# A nanobody against the helical face of a DUF2019 protein

A phenylalanine projects from one helix of the target, a DUF2019 domain-containing protein from Bacillales, and lies between the framework and CDR2 of the starting nanobody. Every structure and binding effect described here is a computational prediction, with no measurement behind it.

Target sequence: MEINNLVENCIKSAIEFGVATYEAGESARKRNHLYDKNFKNFKTLKSLGSKGIDELEKLLEHSSDYVKYSAATHLLSVKEEKAKMVLNRLVSKPKGFGFNVDMLIIEWDQGNLREYLG

Starting nanobody: QVQLQESGGGSVQAGGSLTLSCAASGYTNPIYIVGWFRQAPGKENEGVAAINLGDGRTTYADSVKGRFTISRDNAKDTVYLRMNSLKPEDTAIYYCASFDYDSSSGWIIDYWGQGTQVTVSS

Structure prediction before any mutation:
Amino acid sequence: MEINNLVENCIKSAIEFGVATYEAGESARKRNHLYDKNFKNFKTLKSLGSKGIDELEKLLEHSSDYVKYSAATHLLSVKEEKAKMVLNRLVSKPKGFGFNVDMLIIEWDQGNLREYLG
Amino acid sequence: QVQLQESGGGSVQAGGSLTLSCAASGYTNPIYIVGWFRQAPGKENEGVAAINLGDGRTTYADSVKGRFTISRDNAKDTVYLRMNSLKPEDTAIYYCASFDYDSSSGWIIDYWGQGTQVTVSS
């Protein structure tokens, strides 16, 4: 799969999961499926090394907050300052999404998540 | 695979109380964070409360502070949301969600339960 196609899949899956979770109120089964799909896509992009990390950094500027969130989460271990800058802006977003972002930041700052997001 | 089951929803009059439960099963590692979210018809999903099961830290949305309490049992497999002084605005489907630590899959498997209805009438 070309890197451009993987980037497009990341954008699509992040939006699908975010909308299903925070806007549409989809079934638990569908939300969990979309979460797993999105996590795998971003992890795969990150696994491409510097090319993947460069693409993740570009996604921090995407118009969708859900895309920014997923990119920033997967950049925490390698571009911490830049990732946290984006995540801190997202905390102020609508209630459920912003609340979830705040919890992620808190756990990262406590030294948690390093094994899983690295 | 992780399964979350909410219970304890129902109908009450304004000023009343309910306690919701979230039972987790099917996990291979301890669940570390459990949160409650809610969604009313035509509204966006809203975070309500969360608890870190490791150290007991809690977080609350401003709209529920002082009225709702999140807690856990000693076995850390059930999380409770005690809701007091309920208002019609609290009417929603309440969902629990968790982060599952799975060393083979990595972090951040956000699992959501099916939801339990809370209806508060004036």
């Amino acid at each position: 799969m070309e890197i451009n196609n993987l980037v497009e899949n990341c954008i699509k899956s992040a939006i699908e999961f975010g909308v299903a979770t925070y806007e549409a109120g989809e079934s638990a089964r569908k939300r969990n499926h979309l979460y797993d799909k999105n996590f795998k896509n971003f992890k795969t992009l990150k696994s491409l090394g510097s090319k993947g990390i460069d693409e993740l950094e570009k996604l921090l500027e995407h118009s969708s907050d859900y895309v920014k969130y997923s990119a920033a989460t997967h950049l925490l271990s390698v571009k911490e300052e830049k990732a946290k800058m984006v995540l801190n802006r997202l905390v102020s977003k609508p209630k459920g999404f912003g609340f979830n972002v705040d919890m992620l930041i808190i756990e990262w700052d406590q030294g948690n998540l390093r094994e899983y997001l690295g | 695979q992780v399964q979350l089951q909410e219970s304890g929803g129902g109908s009450v009059q304004a000023g009343g109380s309910l306690t919701l439960s979230c039972a987790a099963s099917g996990y291979t590692n301890p669940i570390y964070i459990v949160g409650w979210f809610r969604q009313a018809p035509g509204k966006e999903n809203e975070g309500v409360a969360a608890i870190n099961l490791g150290d007991g830290r809690t977080t609350y949305a401003d709209s529920v502070k002082g009225r709702f309490t999140i807690s856990r049992d000693n076995a850390k497999d059930t999380v409770y949301l005690r809701m007091n002084s309920l208002k019609p605005e609290d009417t929603a489907i309440y969902y629990c969600a968790s982060f599952d630590y799975d060393s083979s899959s990595g972090w951040i498997i956000d699992y959501w339960g099916q939801g339990t209805q809370v209806t508060v009438s004036s």

Numbering runs sequentially along each chain, not by an antibody scheme. All mutations are in the binder. Each mutant is made from and compared with the working design, the best so far.

## The CDR loops across the target's helices

Ile33→Gly is flagged for a predicted loss of affinity. This CDR1 isoleucine rests against target Glu107, and with glycine the binder cannot be placed reliably. Lost packing or a looser backbone may be responsible.

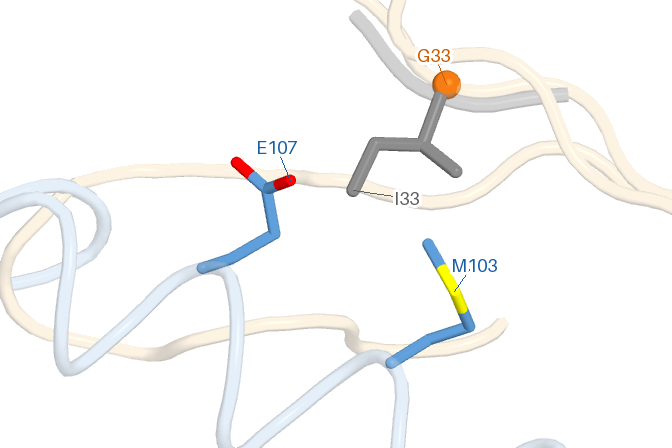
Ile33→Gly near target Met103 and Glu107, with the old side chain gray, the new residue orange and the target's residues blue. These views use one predicted model apiece and draw its polar contacts as dashes; the description keeps to bonds found in a majority of the models.

The binder bearing Tyr101→Leu, Asp110→Glu and Tyr111→Phe in CDR3 is predicted to stick about as well as the working design. Leucine keeps the contact with target Tyr116, glutamate stays marginal beside target Asn32, and phenylalanine loses the packing against that asparagine. The mutations are not kept.

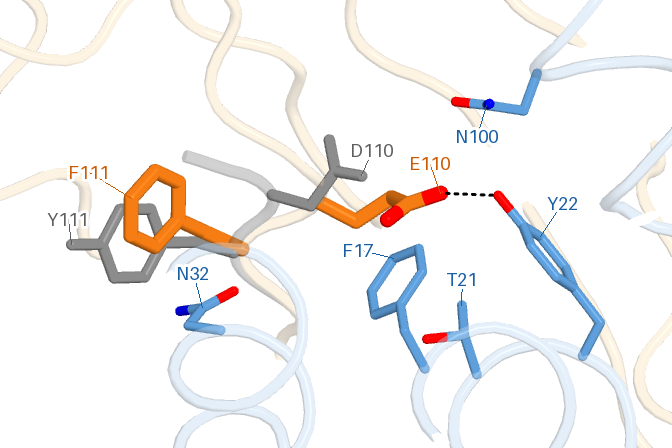
Asp110→Glu and Tyr111→Phe near target Tyr22, Asn32 and Asn100.

For Asn52→Arg, Thr59→Ala and Asp110→Glu, the computed call is weakened binding. In CDR2, Asn52 normally hydrogen-bonds to target Glu107 and Thr59 touches target Phe99. The mutant has no dependable pose, so the loss cannot be traced to one mutation.

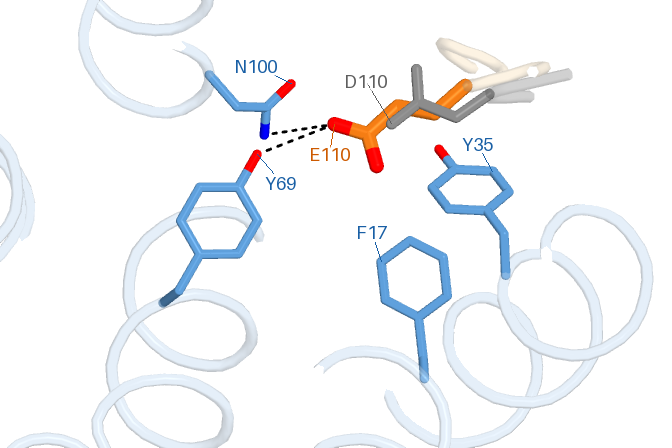
Asp110→Glu near target Phe17, Tyr35, Tyr69 and Asn100.

Phe99→Ser, Ser105→Ala and Tyr111→Asn make predicted binding little different and are not kept. Binder Phe99 only grazes target Asn100 here, so serine gives up little, and position 105 has no stable contact either way. Asn111 merely brushes target Asn32, against which the tyrosine packs.

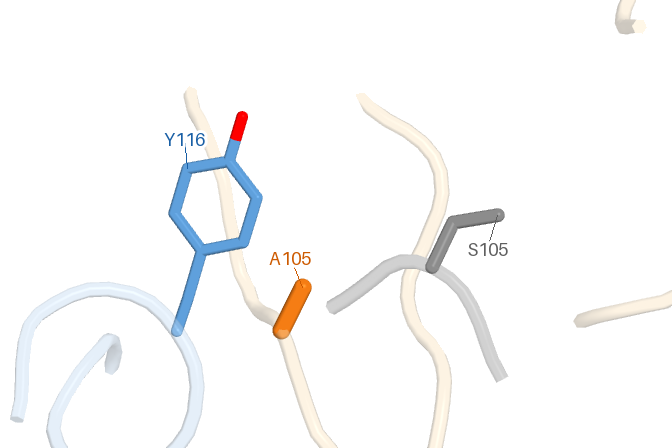
Ser105→Ala with target Tyr116.

The modelled effect of Thr59→Ala, Tyr101→Trp and Ser103→Leu is unfavorable, and the pose becomes uncertain. The mutant trims a side chain touching target Phe99 and enlarges two near target Tyr116, so either lost packing or crowding could contribute.

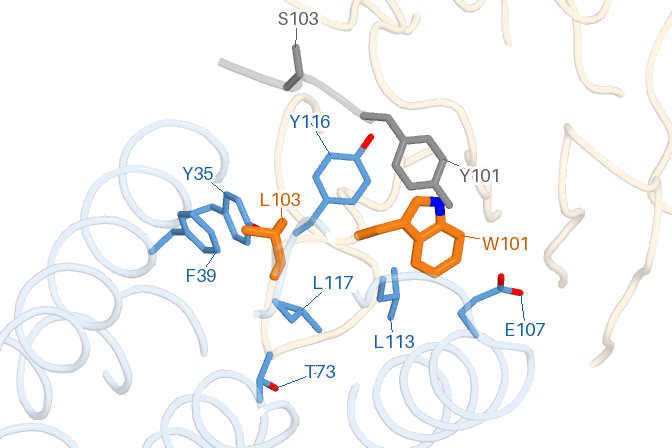
Tyr101→Trp and Ser103→Leu near target Leu113, Tyr116 and Leu117.

Asn52→Tyr, Asp100→Asn and Ile109→Ser are flagged for a predicted gain in affinity. Position 52 trades its hydrogen bond to target Glu107 for packing against target Ile106, a nonpolar surface suited to a ring. Ser109 still touches target Tyr35 but loses the backbone hydrogen bond, and binder position 100 has no stable contact before or after.

Elsewhere, binder Tyr32, Phe37 and Trp107 gain contacts, while binder Arg57 loses its salt bridge to target Glu107. No mutation can be credited alone, and all three enter the working design.

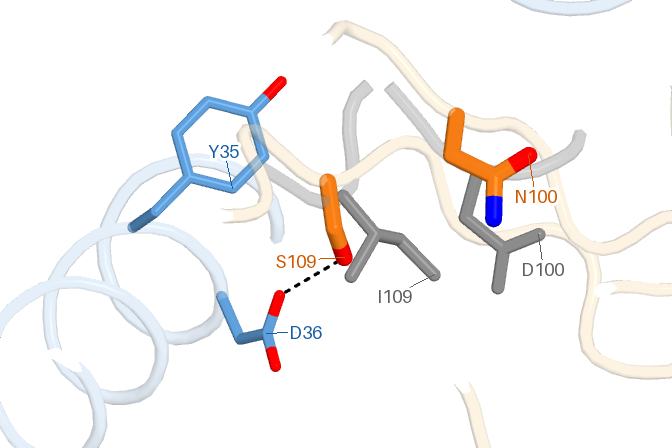
Ile109→Ser and Asp100→Asn near target Tyr35 and Asp36.

## CDR3 at target Leu104 and Tyr116

The binder bearing Phe99→Leu is expected to stick better than the working design. Binder Phe99 by now lies against target Met103 and Leu104, and leucine keeps the latter contact. Binder Tyr111 gains packing with target Tyr35 and Asp36, plus a hydrogen bond to the aspartate. The smaller side chain may let CDR3 settle more closely, and it is carried forward.

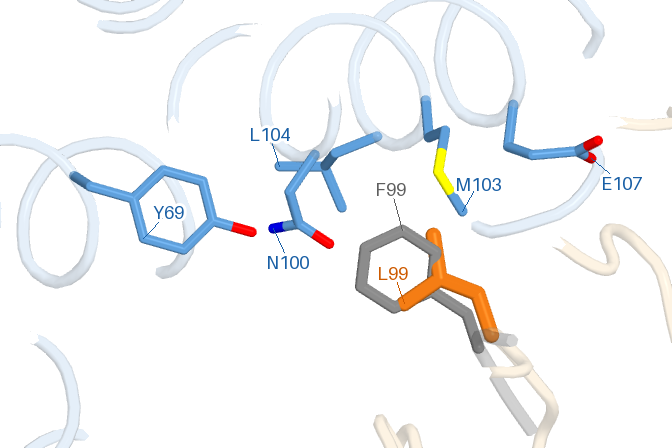
Phe99→Leu near target Asn100, Met103 and Leu104.

For Tyr101→Leu, the computed call is greatly weakened binding. Leucine still meets target Tyr116, but binder Ile108 no longer does, and binder Asp110 loses its salt bridge and backbone hydrogen bond to target Arg31. New contacts outside CDR3 do not appear to compensate. The tyrosine may help position the loop in this design, although the earlier combination tolerated leucine.

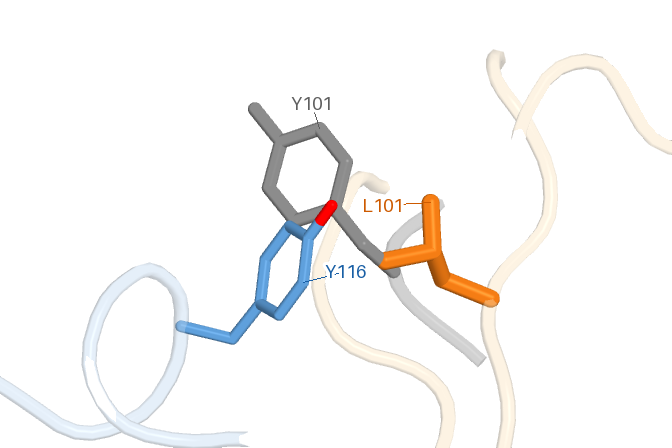
Tyr101→Leu beside target Tyr116.

Tyr101→Arg makes predicted binding much weaker. Arginine also reaches target Tyr116, yet the same links to target Arg31 disappear and binder Leu99 leaves target Leu104. Simply touching Tyr116 seems insufficient.

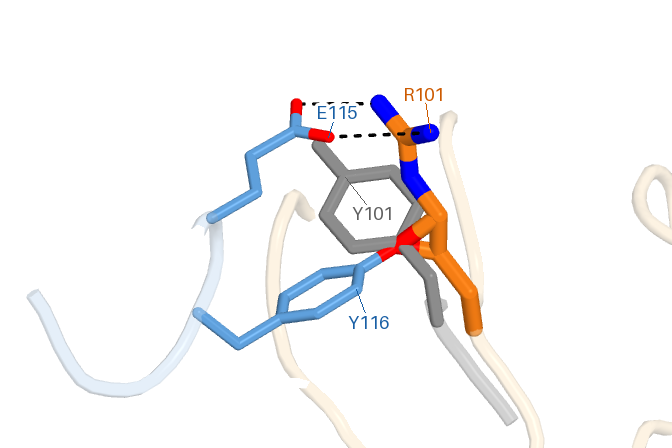
Tyr101→Arg beside target Glu115 and Tyr116.

## The binder's aromatic side chains and their neighbors

The modelled effect of Tyr32→Thr, Tyr52→Asn and Asp110→Ser is unfavorable. Threonine gives up CDR1 packing against target Glu107 and Asn112. Asn52 regains its hydrogen bond to target Glu107 but leaves target Ile106. Ser110 packs against and hydrogen-bonds through backbone to target Tyr35, but has no charge to pair with target Arg31. Any of these exchanges could contribute.

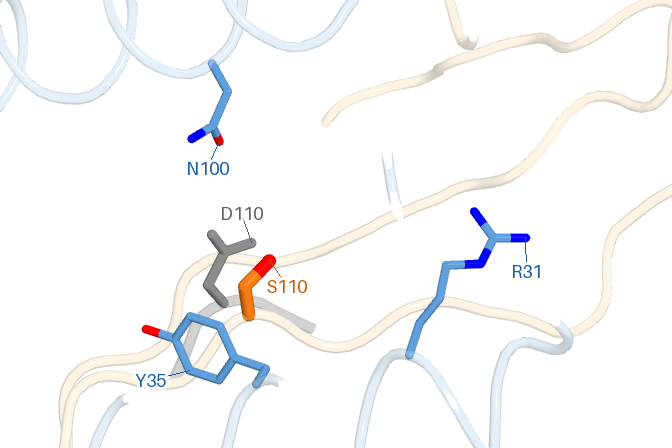
Asp110→Ser near target Arg31, Tyr35 and Asn100.

Tyr32→His, Asp55→Phe and Tyr101→Asp are flagged for a large predicted loss of affinity. They replace two packing tyrosines and a CDR2 aspartate that hydrogen-bonds to target Gln110. No reliable pose remains to show which matters most.

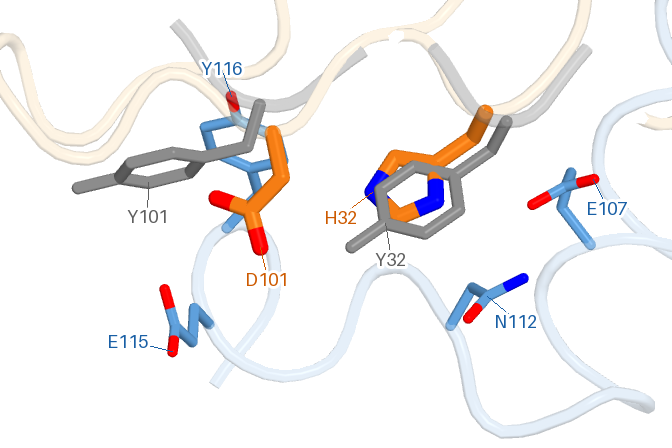
Tyr32→His and Tyr101→Asp near target Glu107, Asn112, Glu115 and Tyr116.

The binder bearing Trp107→Leu is predicted to stick far worse than the working design. The CDR3 tryptophan spans target Phe39 and Lys40, whereas leucine reaches only Phe39. Binder Asp110 also loses target Arg31, and binder Tyr111 loses target Tyr35, suggesting that the broad indole braces the loop.

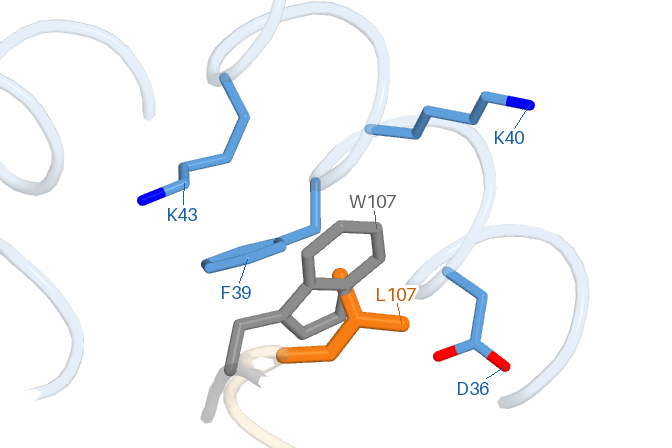
Trp107→Leu near target Asp36, Phe39, Lys40 and Lys43.

## CDR2 at target Ile106 and Glu107

For Tyr52→Lys, the computed call is greatly weakened binding. The ring that rests on target Ile106 is gone, and the mutant cannot be placed with confidence. Together with the earlier arginine combination, this suggests that a flexible positive side chain fits poorly here, despite nearby target acids.

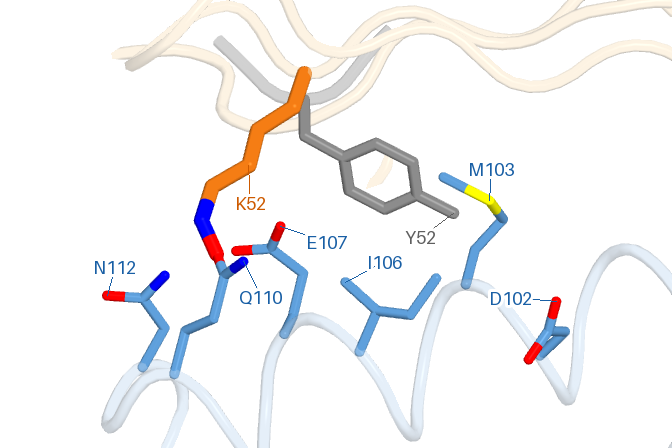
Tyr52→Lys near target Asp102, Met103, Ile106 and Glu107.

Leu53→Ser makes predicted binding stronger. Leucine has no stable target contact, whereas serine hydrogen-bonds to target Glu107 and Asn112 and adds a backbone hydrogen bond to Glu107. Binder Arg57 also comes against target Ile106. A small hydroxyl seems to suit this polar edge well enough to outweigh some packing lost by binder Tyr32, Trp107 and Ile108. Ser53 joins the working design.

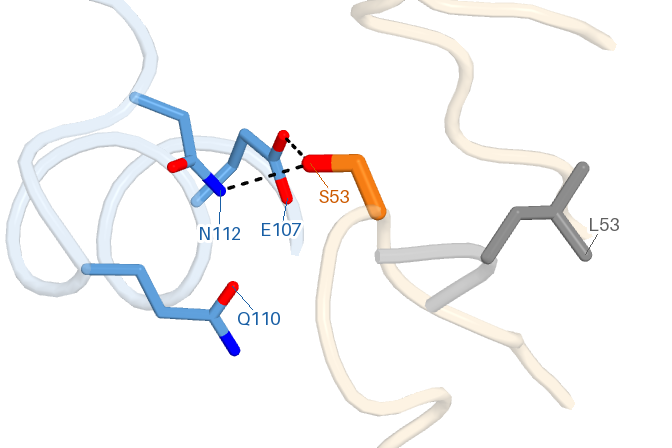
Leu53→Ser near target Glu107, Gln110 and Asn112.

## CDR1 and CDR3 at the target's C-terminal end

The modelled effect of Ile33→Gly, Tyr101→Leu and Ser103→Pro is unfavorable. Gly33 replaces packing against target Met103 and Glu107 with a backbone hydrogen bond to Glu107. Leu101 keeps target Tyr116 but loses Leu117, and Pro103, like the serine, has no stable contact. New contacts from binder Tyr32 apparently do not make up the difference.

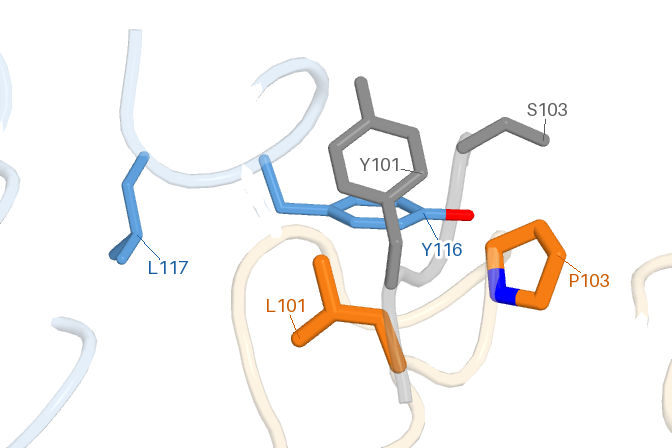
Tyr101→Leu and Ser103→Pro near target Tyr116 and Leu117.

Tyr101→Leu alone, now alongside Ser53, is flagged for a predicted loss of affinity. Tyrosine covers target Tyr116 and Leu117, while leucine meets only Tyr116. The shorter reach may explain the loss, even though binder Ile108 gains a contact with target Tyr116.

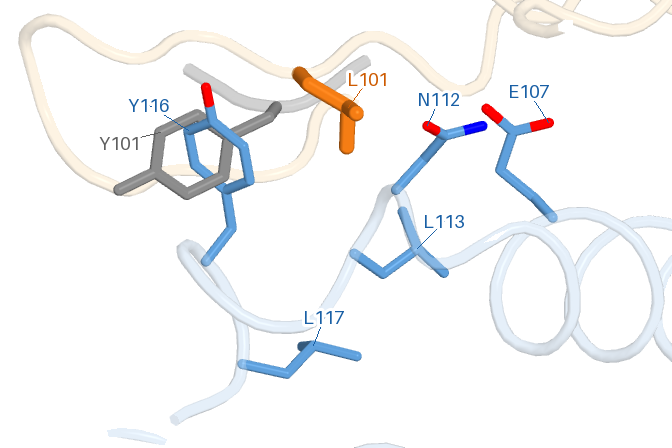
Tyr101→Leu near target Leu113, Tyr116 and Leu117.

The binder bearing Val34→Ile, Tyr101→Leu and Ser103→Pro is expected to stick worse than the working design. Position 34 in CDR1 only grazes target Met103 either way. Leu101 exchanges target Leu117 for Leu113 while keeping Tyr116, which Pro103 now touches too. Binder Asp110 loses its backbone hydrogen bond to target Arg31. The result fits the cost of Leu101 alone, and the other mutations' effects remain unresolved.

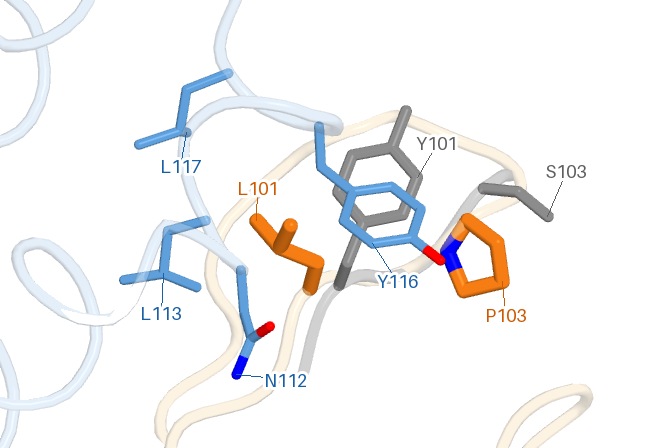
Tyr101→Leu and Ser103→Pro near target Asn112, Leu113, Tyr116 and Leu117.

## The whole interface

The best design carries Asn52→Tyr, Leu53→Ser, Phe99→Leu, Asp100→Asn and Ile109→Ser. It is predicted to bind far better than the starting nanobody, with a confidently modelled interface.

Final nanobody: QVQLQESGGGSVQAGGSLTLSCAASGYTNPIYIVGWFRQAPGKENEGVAAIYSGDGRTTYADSVKGRFTISRDNAKDTVYLRMNSLKPEDTAIYYCASLNYDSSSGWISDYWGQGTQVTVSS

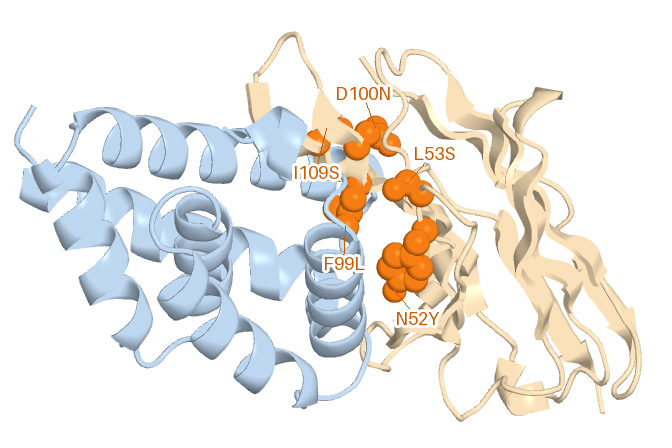
The final complex, with the target pale blue, the binder pale orange and the side chains that differ from the start as orange spheres.

The predictions favor nonpolar cover over the target helix that carries Phe99, Met103, Leu104 and Ile106. Binder Ile33, Phe37, Ala50, Tyr52 and Leu99 supply it, with leucine preferred to phenylalanine at 99. Beside this patch, they favor a small hydrogen-bonding residue at binder position 53, facing target Glu107 and Asn112.

In CDR3 they favor tyrosine at 101 against target Tyr116 and Leu117, and tryptophan at 107 against target Phe39. Binder Asp110 pairs with target Arg31, and binder Tyr111 hydrogen-bonds to target Asp36, though neither position is tested alone. Framework Asn45, Glu46 and Trp112 meet target Tyr22, Lys95 and Arg31 respectively, and their tolerance for change is unknown.

The predictions argue against glycine at binder position 33, a positive charge at 52, leucine or arginine at 101, and leucine at 107. They favor keeping CDR3 seated as a whole, since a replacement can retain its local contact while the salt bridge to target Arg31 is lost.